# Substitutions in a nanobody against a DUF3253 domain protein

## The starting design

The starting design was a 117-residue nanobody directed at a DUF3253 domain-containing protein from an Anaerolineales bacterium. All structures, and every gain or loss in binding, were computational predictions that no experiment checked. Numbering runs sequentially along each chain, without an antibody scheme.

Target sequence: MNEKPSRLHKQQKVKKKKKRLDEPVVIERIMALCHAVGPTKSITPQQVAAALDEEDWHSYLRPVRVAAAKLARDGRIEILRKGKPVDPDDFKGVIRLRLSSRDEEE

Starting nanobody: QVQLQESGGGLVQPGGSLRLSCAASGFTSSIEYMRWYRQAPGEEREFVAFIFISSGSTNYADSVKGRFTISRDNGKNTLYLQMNSLKPEDTAVYFCVADTTSRTVSWGQGTQVTVSS

Backbone model:
């Protein structure tokens, strides 16, 4: 009995219990918000997370940091600590995110 | 490799509406996302709206939320900005911008919008 698939109805209920993390969606939100403030300003991971899910934004903080690291390795953004770019593969603490200045040049 | 041409600007009274168009040509399949920016005399360029081409996901400046809508027409490679409830503060040259998957950026030449009674 336990090895047989349950009704489709029950599988649907299980899917609705948790939100799935989708890296492309997180990346899109970072880029959209970074462009919204422009290349001379920065945003926080909390701002991105809240834009993804206002009620449960804490769950998105780590996915945002992971996506930010990927974007920074790709040269699309900079990860800043105390106003200075840091290594996307080795950073800690309070950070901010900013468009790479090269993306806004003509 | 991507060329952009804006149109649809003009003179309109406060509370009026305009629809801006941005025709994209060249290697348009490479476009990842498109944006609208505006610049008033003596001001720096200001973000207005953003759209990801594949997902359709959008984002707006707070100053235009609820009044402006960014959209596109895949068949014509045309980006639109529907501007409703226009205010004198919306007076600016509006620019269409495209970002490609190879991270090149293309800007249109701009179209003037003037909101004045």
């Amino acid at each position: 009995m336990n090895e047989k698939p349950s009704r489709l109805h029950k599988q649907q209920k299980v899917k609705k219990k948790k939100k799935r993390l989708d890296e492309p969606v997180v990346i899109e939100r970072i880029m959209a918000l970074c462009h919204a403030v422009g290349p001379t300003k920065s945003i926080t991971p909390q701002q991105v997370a809240a834009a993804l899910d206002e009620e449960d934004w804490h769950s998105y903080l780590r996915p945002v940091r992971v996506a930010a690291a990927k974007l920074a390795r790709d040269g699309r953004i900079e990860i800043l600590r105390k106003g200075k770019p840091v290594d996307p593969d080795d950073f800690k603490g309070v950070i901010r995110l900013r468009l790479s200045s090269r993306d806004e040049e003509e | 490799q991507v060329q952009l041409q804006e149109s649809g600007g003009g003179l309109v009274q406060p509370g009026g509406s305009l629809r801006l168009s941005c025709a994209a040509s060249g290697f348009t399949s490479s476009i990842e996302y498109m944006r609208w920016y505006r610049q008033a005399p003596g001001e720096e360029r200001e973000f207005v709206a953003f759209i990801f081409i594949s997902s359709g996901s959008t984002n707006y400046a707070d100053s235009v939320k609820g009044r402006f809508t960014i959209s596109r027409d895949n068949g014509k490679n045309t980006l639109y900005l529907q501007m409703n409830s226009l205010k004198p503060e919306d007076t600016a040259v509006y620019f269409c911008v495209a970002d490609t998957t190879s991270r090149t950026v293309s800007w249109g030449q701009g179209t003037q919008v003037t909101v004045s009674s």

The nanobody sat against a helical stretch of the target, with its Y33, R35, Y37, F47 and F50 gathered around target H35. CDR2 lay along target E28 and A32. Binder E32 formed a salt bridge with target R76, and binder R103 hydrogen-bonded to the backbone of target D74. Each variant was built on the incumbent, the best design so far, and compared with it.

## N to M at position 59

Binder N59, in CDR2, rested against target A32. The variant ranked better and became the incumbent. M59 kept that contact and also reached target L33, so a flexible, nonpolar side chain probably suited this hydrophobic patch better than a short amide.

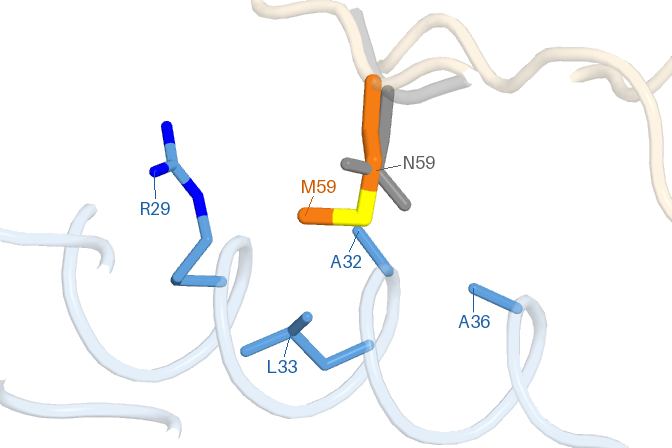
N to M at position 59 near target R29, A32, L33 and A36, with the old side chain gray, the new one orange and the target blue. Throughout, dashed lines are the polar contacts of just the one model drawn; only those that persist from model to model count as bonds in the text.

## F to H at position 52, S to K at 55, V to R at 105

In CDR2, F52 leaned on target E28 and S55 hydrogen-bonded to it, while V105 in CDR3 grazed target E105. The substitutions were predicted to impair binding severely and were dropped. The variant could not be placed reliably. Positive charges near glutamates might seem attractive, but any benefit was apparently outweighed, and no single substitution could be blamed.

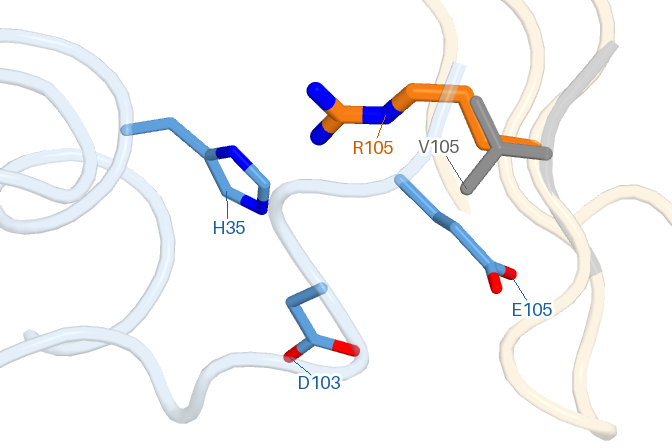
V to R at position 105, overlaid on the earlier pose beside target H35, D103 and E105.

## F to M at position 50, S to N at 57, R to K at 103

Binder F50 lay against target A32 and H35, and S57 skimmed target E28 and R29. Binder R103 bonded to the target's D74 backbone, close to the like-charged R102. This variant ranked worse and was set aside.

M50 and K103 kept the main contacts, N57 gained a hydrogen bond to target E28, and binder W107 lost touch with target E106. Losing the ring at 50 may have mattered, but the contacts gave no clear cause.

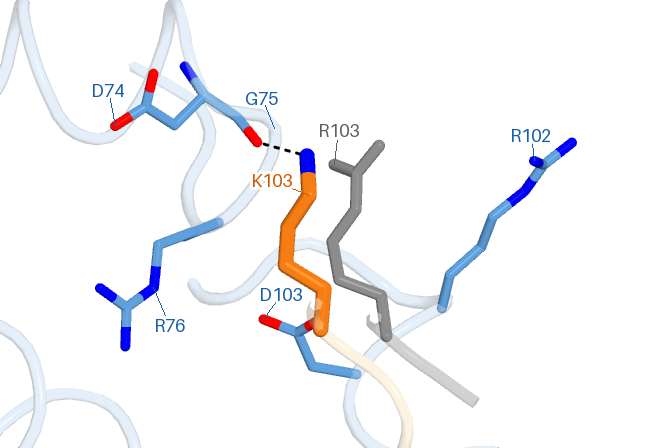
R to K at position 103, with target D74, G75, R76, R102 and D103.

## S to H at position 57

Binder S57 had only glancing contact with target E28 and R29. With histidine there, the design was expected to be a much weaker binder and was discarded. H57 merely brushed E28, while binder F52 gained target M31 and W107 lost target E106. These small shifts did not account for so large a drop.

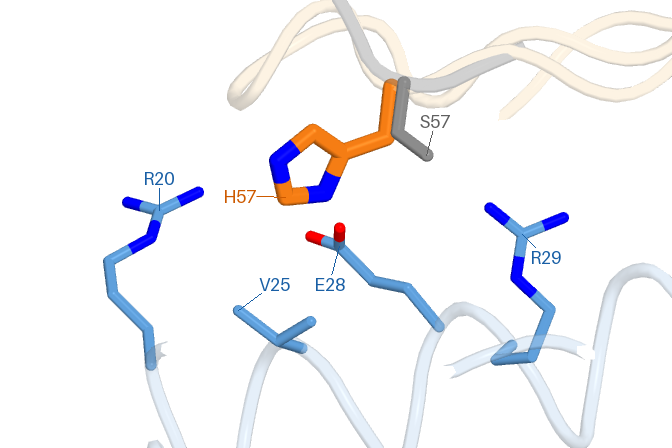
S to H at position 57, with target R20, V25, E28 and R29.

## M to I at position 59

The incumbent's M59 covered target A32 and L33. Isoleucine ranked far worse, so methionine stayed. I59 touched both residues and target R29 as well, yet the extra contact brought no net benefit. Its branch near the backbone may have fitted less well than an unbranched chain.

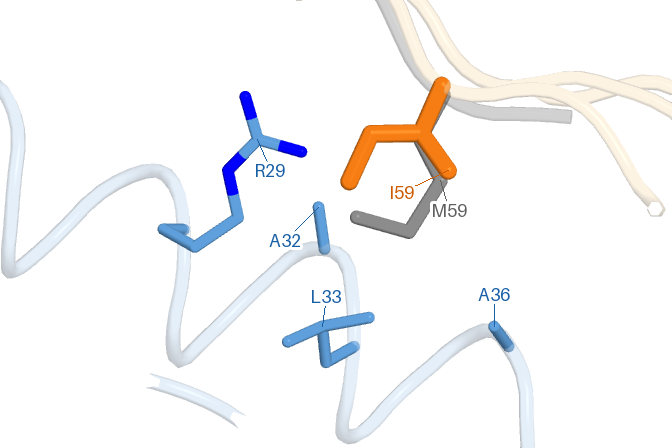
M to I at position 59, with target R29, A32, L33 and A36.

## S to T at position 57

This substitution added a methyl group to the serine that skirted target E28 and R29. It was predicted to impair binding and was not kept. T57 made the same faint contacts, while binder F47 gained contact with target H35 and Y37 lost its hydrogen bond to the H35 backbone. Even a little extra bulk may have nudged the pose.

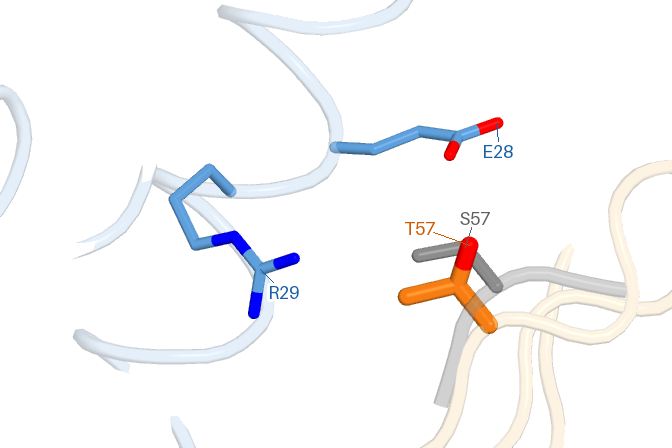
S to T at position 57, with target E28 and R29.

## F to V at position 50

The ring of binder F50 spanned target A32 and H35. The valine variant ranked far worse and was rejected. No dependable pose emerged. Valine is hydrophobic too, but was probably too short to fill the space against the helix.

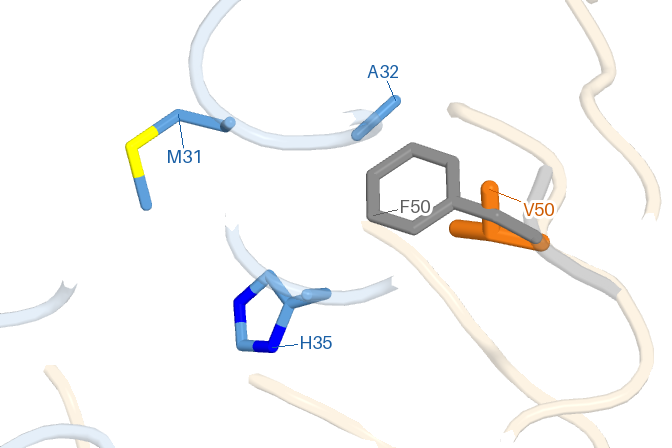
V in place of F at position 50, superimposed on the earlier pose near target M31, A32 and H35.

## E to N at position 32

Binder E32, in CDR1, was salt-bridged to target R76. A much weaker binder was expected from the substitution, and E32 stayed. The complex could not be modelled with confidence. The shorter, neutral asparagine cannot form a salt bridge, which suggested that this charge pair helped anchor the nanobody.

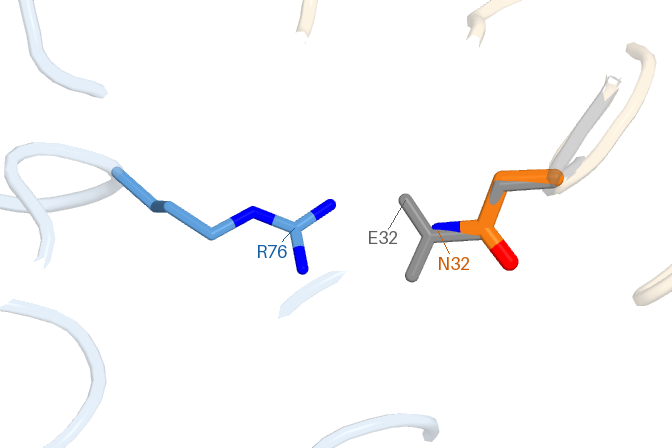
E to N at position 32, laid over the earlier pose beside target R76.

## Y to W at position 33

Binder Y33, also in CDR1, both pressed against target H35 and hydrogen-bonded to it. Tryptophan was predicted to impair binding greatly and was not adopted. The pose became uncertain. Although still aromatic, tryptophan is wider and lacks the hydroxyl, and either difference could have upset the fit around the histidine.

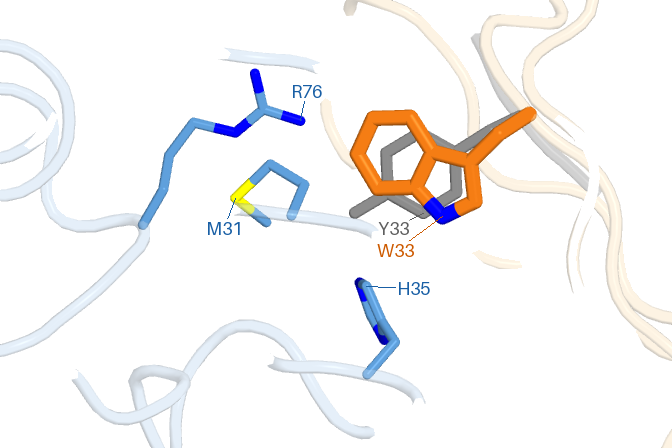
Y to W at position 33, with target M31, H35 and R76.

## R to F at position 35, S to P at 54, D to H at 99

Binder R35 lay against target H35 and hydrogen-bonded to it. Binder S54 grazed target E28, and D99 grazed H35. The combination ranked far worse and was abandoned. It gave no trustworthy pose. Phenylalanine removed a hydrogen-bond donor and proline may have strained CDR2, but the effects could not be separated.

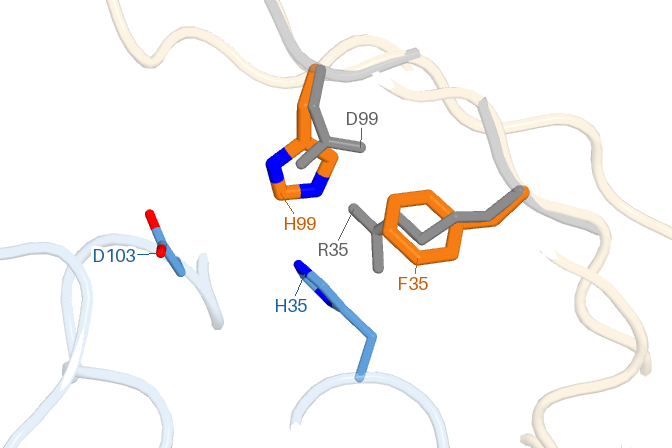
R to F at position 35 and D to H at 99, overlaid on the earlier pose with target H35 and D103.

## F to L at position 52

Binder F52 rested on target E28. With leucine as the only substitution, the variant was expected to be a far weaker binder, and the incumbent stood. Its placement was unreliable. A flat ring probably covered the glutamate's carbon chain, or supported CDR2, in a way that leucine could not.

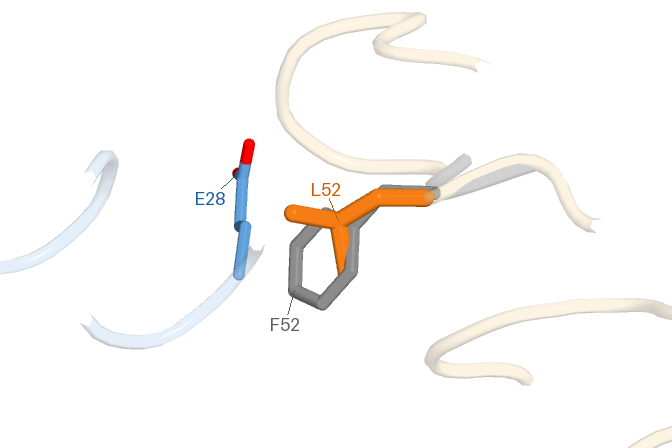
F to L at position 52, superimposed on the earlier pose next to target E28.

## F to L at position 52, S to A at 54, V to E at 105

Binder F52 contacted target E28, while S54 and V105 lightly touched target E28 and E105, respectively. This set ranked far worse and was dropped. Again no convincing pose was found. Leucine at 52 had done as much alone, so the result said little about the other two, although the new glutamate risked repelling the target's acidic tail.

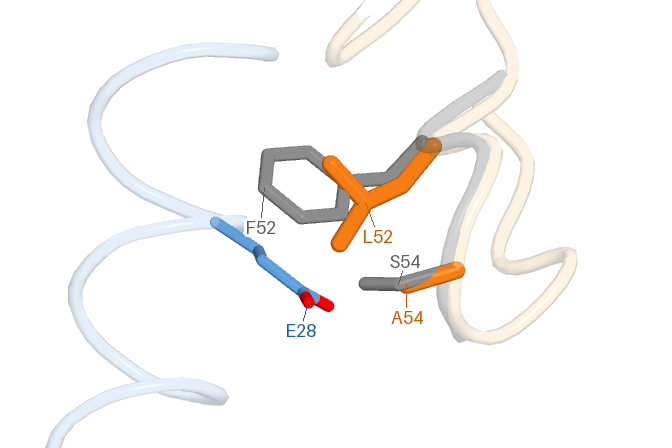
F to L at position 52 and S to A at 54, laid over the earlier pose near target E28.

## S to Y at position 55

Binder S55 made a hydrogen bond to target E28. The substitution was predicted to impair binding sharply, so serine remained. Y55 lay against target V25 and E28 without that bond, and binder W107 lost target E106. The added surface apparently did not make up for a small, well-placed hydroxyl.

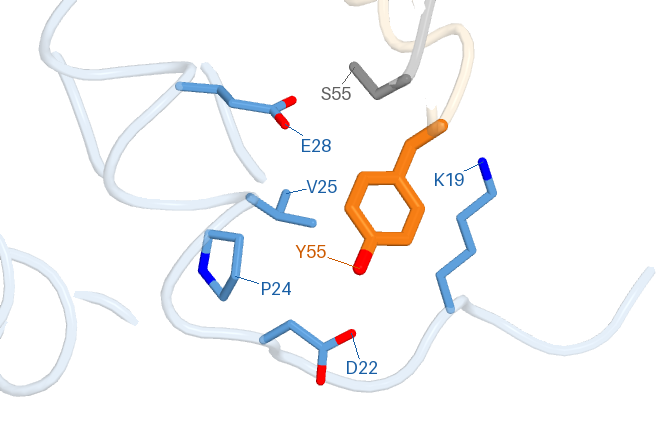
S to Y at position 55, with target K19, D22, P24, V25 and E28.

## R to I at position 35

Binder R35 gave target H35 both close contact and a hydrogen bond. Isoleucine ranked far worse and was not retained. I35 still touched the histidine but could not bond to it, the likely cost. Binder Y37 gained a hydrogen bond to H35, evidently without compensating, and W107 lost target E106.

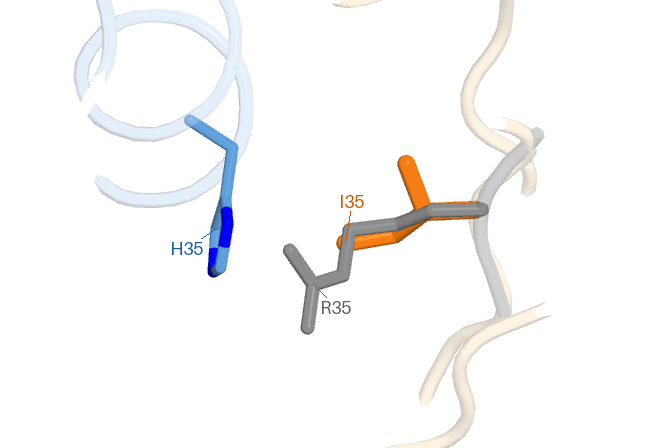
R to I at position 35, beside target H35.

## R to N at position 35

Here a small polar residue replaced the arginine bonded to target H35. The variant was expected to be a much weaker binder and was discarded. It had no well-defined pose. Polarity alone seemed insufficient, and arginine's length or charge was probably needed too.

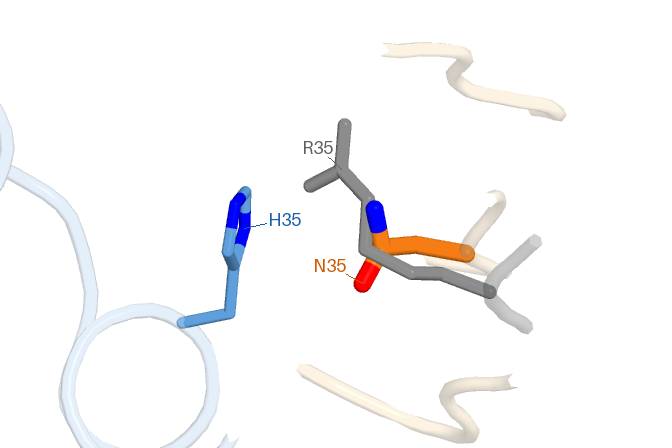
R to N at position 35, with target H35.

## D to N at position 99, T to R at 104, V to Y at 105

All three positions were in CDR3. Binder D99 brushed target H35, T104 had no consistent partner, and V105 grazed target E105. Together the substitutions were predicted to improve binding, and the variant became the incumbent.

N99 hydrogen-bonded to target D103, and R104 lay against target E106. Y105 stretched along target D103, E104 and E105, pairing its backbone with those of E104 and E106. Binder R103 gained a salt bridge to target D103, V2 took up contact with target E106 as W107 lost it, and F52 reached target M31. A more positive CDR3 with an added ring plausibly suited the acidic tail, although no substitution could be credited individually.

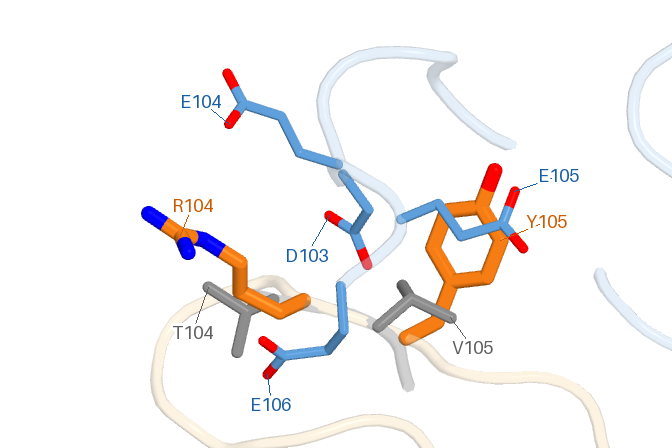
T to R at position 104 and V to Y at 105, with target D103, E104, E105 and E106.

## R to M at position 35, S to R at 55, S to L at 57

Binder R35 and S55 hydrogen-bonded to target H35 and E28, respectively, and S57 skimmed target E28 and R29. The variant ranked far worse than the new incumbent and was dropped.

R55 formed a salt bridge with target E28 and touched V25, while L57 settled against E28 and R29. However, M35 touched target H35 without bonding to it, and binder Y37 and R103 lost hydrogen bonds to the target's H35 and G75 backbones. Those losses may have outweighed the gains, which included a bond from binder Y105 to H35.

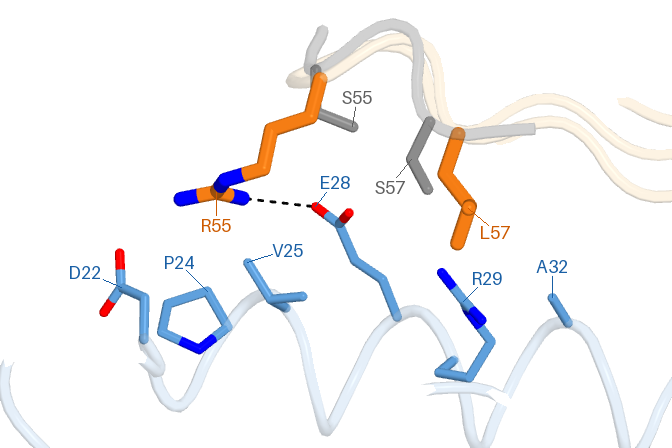
S to R at position 55 and S to L at 57, with target D22, P24, V25, E28, R29 and A32.

## F to N at position 50

Binder F50 still lay across target A32 and H35. Binding was predicted to be badly impaired by asparagine, and the phenylalanine stayed. The variant found no reliable placement. As with valine, a smaller side chain probably left a gap, this time with a polar group facing the alanine.

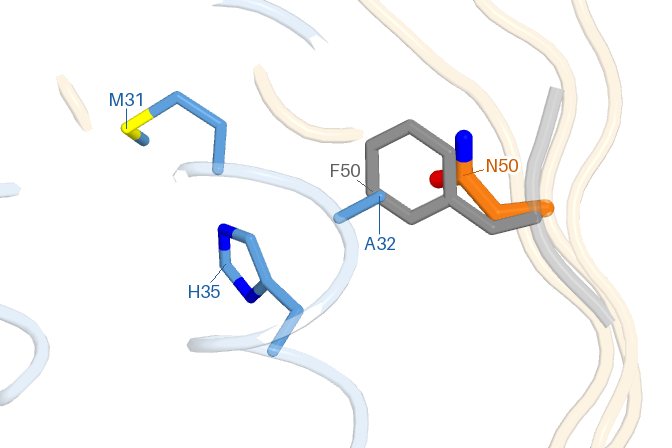
F to N at position 50, overlaid on the earlier pose near target M31, A32 and H35.

## N to D at position 99, R to G at 103, Y to F at 105

Binder N99 bonded to target D103. Binder R103 formed a salt bridge with that aspartate and hydrogen bonds to the target's D74, G75 and E104 backbones, and Y105 ran along the tail. A far weaker binder was expected, and the incumbent was kept.

D99 only brushed target H35, and G103 scarcely reached target R102 and D103. F105 touched target D103 and E104 without backbone pairing, and binder V2, R104 and S106 all lost target E106. A more negative, more flexible loop probably held the tail poorly, though the three effects were not isolated.

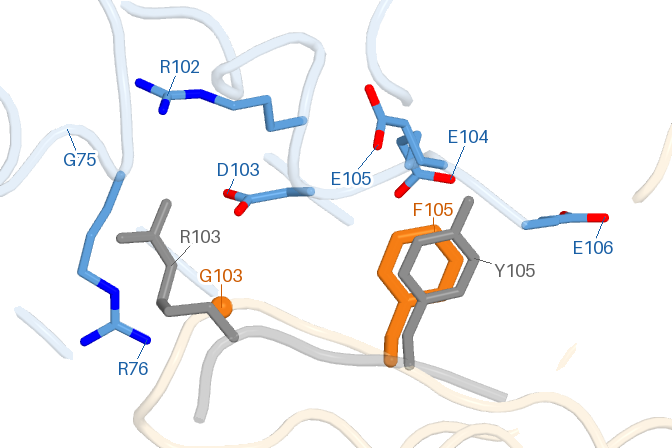
R to G at position 103 and Y to F at 105, with target G75, R76 and R102 through E106.

## The final design

The best design overall carried N to M at position 59, D to N at 99, T to R at 104 and V to Y at 105. It ranked far better than the start, and its interface was predicted with confidence.

Final nanobody: QVQLQESGGGLVQPGGSLRLSCAASGFTSSIEYMRWYRQAPGEEREFVAFIFISSGSTMYADSVKGRFTISRDNGKNTLYLQMNSLKPEDTAVYFCVANTTSRRYSWGQGTQVTVSS

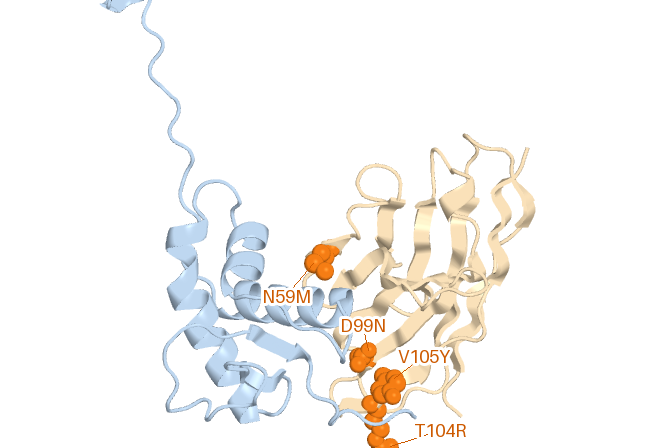
The final complex, with the target pale blue, the binder pale orange and the side chains that differ from the start as orange spheres.

## What this target wants from a binder

The predictions favored surrounding target H35 with a tyrosine at binder position 33, an arginine at 35 and a phenylalanine at 50, supported by Y37. Along the same helix they favored a ring at 52, small serines at 55 and 57, and an unbranched methionine at 59 over target A32 and L33. An acidic residue at binder position 32 was preferred opposite target R76.

For the target's acidic tail, the predictions favored binder N99, R103, R104 and Y105 as a group, combining positive charge, aromatic contact and backbone pairing. They argued against shrinking the rings at 50 and 52, enlarging 33, 55 or 57, branching at 59, replacing R35 or E32, or making CDR3 more negative. Extra contacts were a poor guide when they came at the expense of existing hydrogen bonds.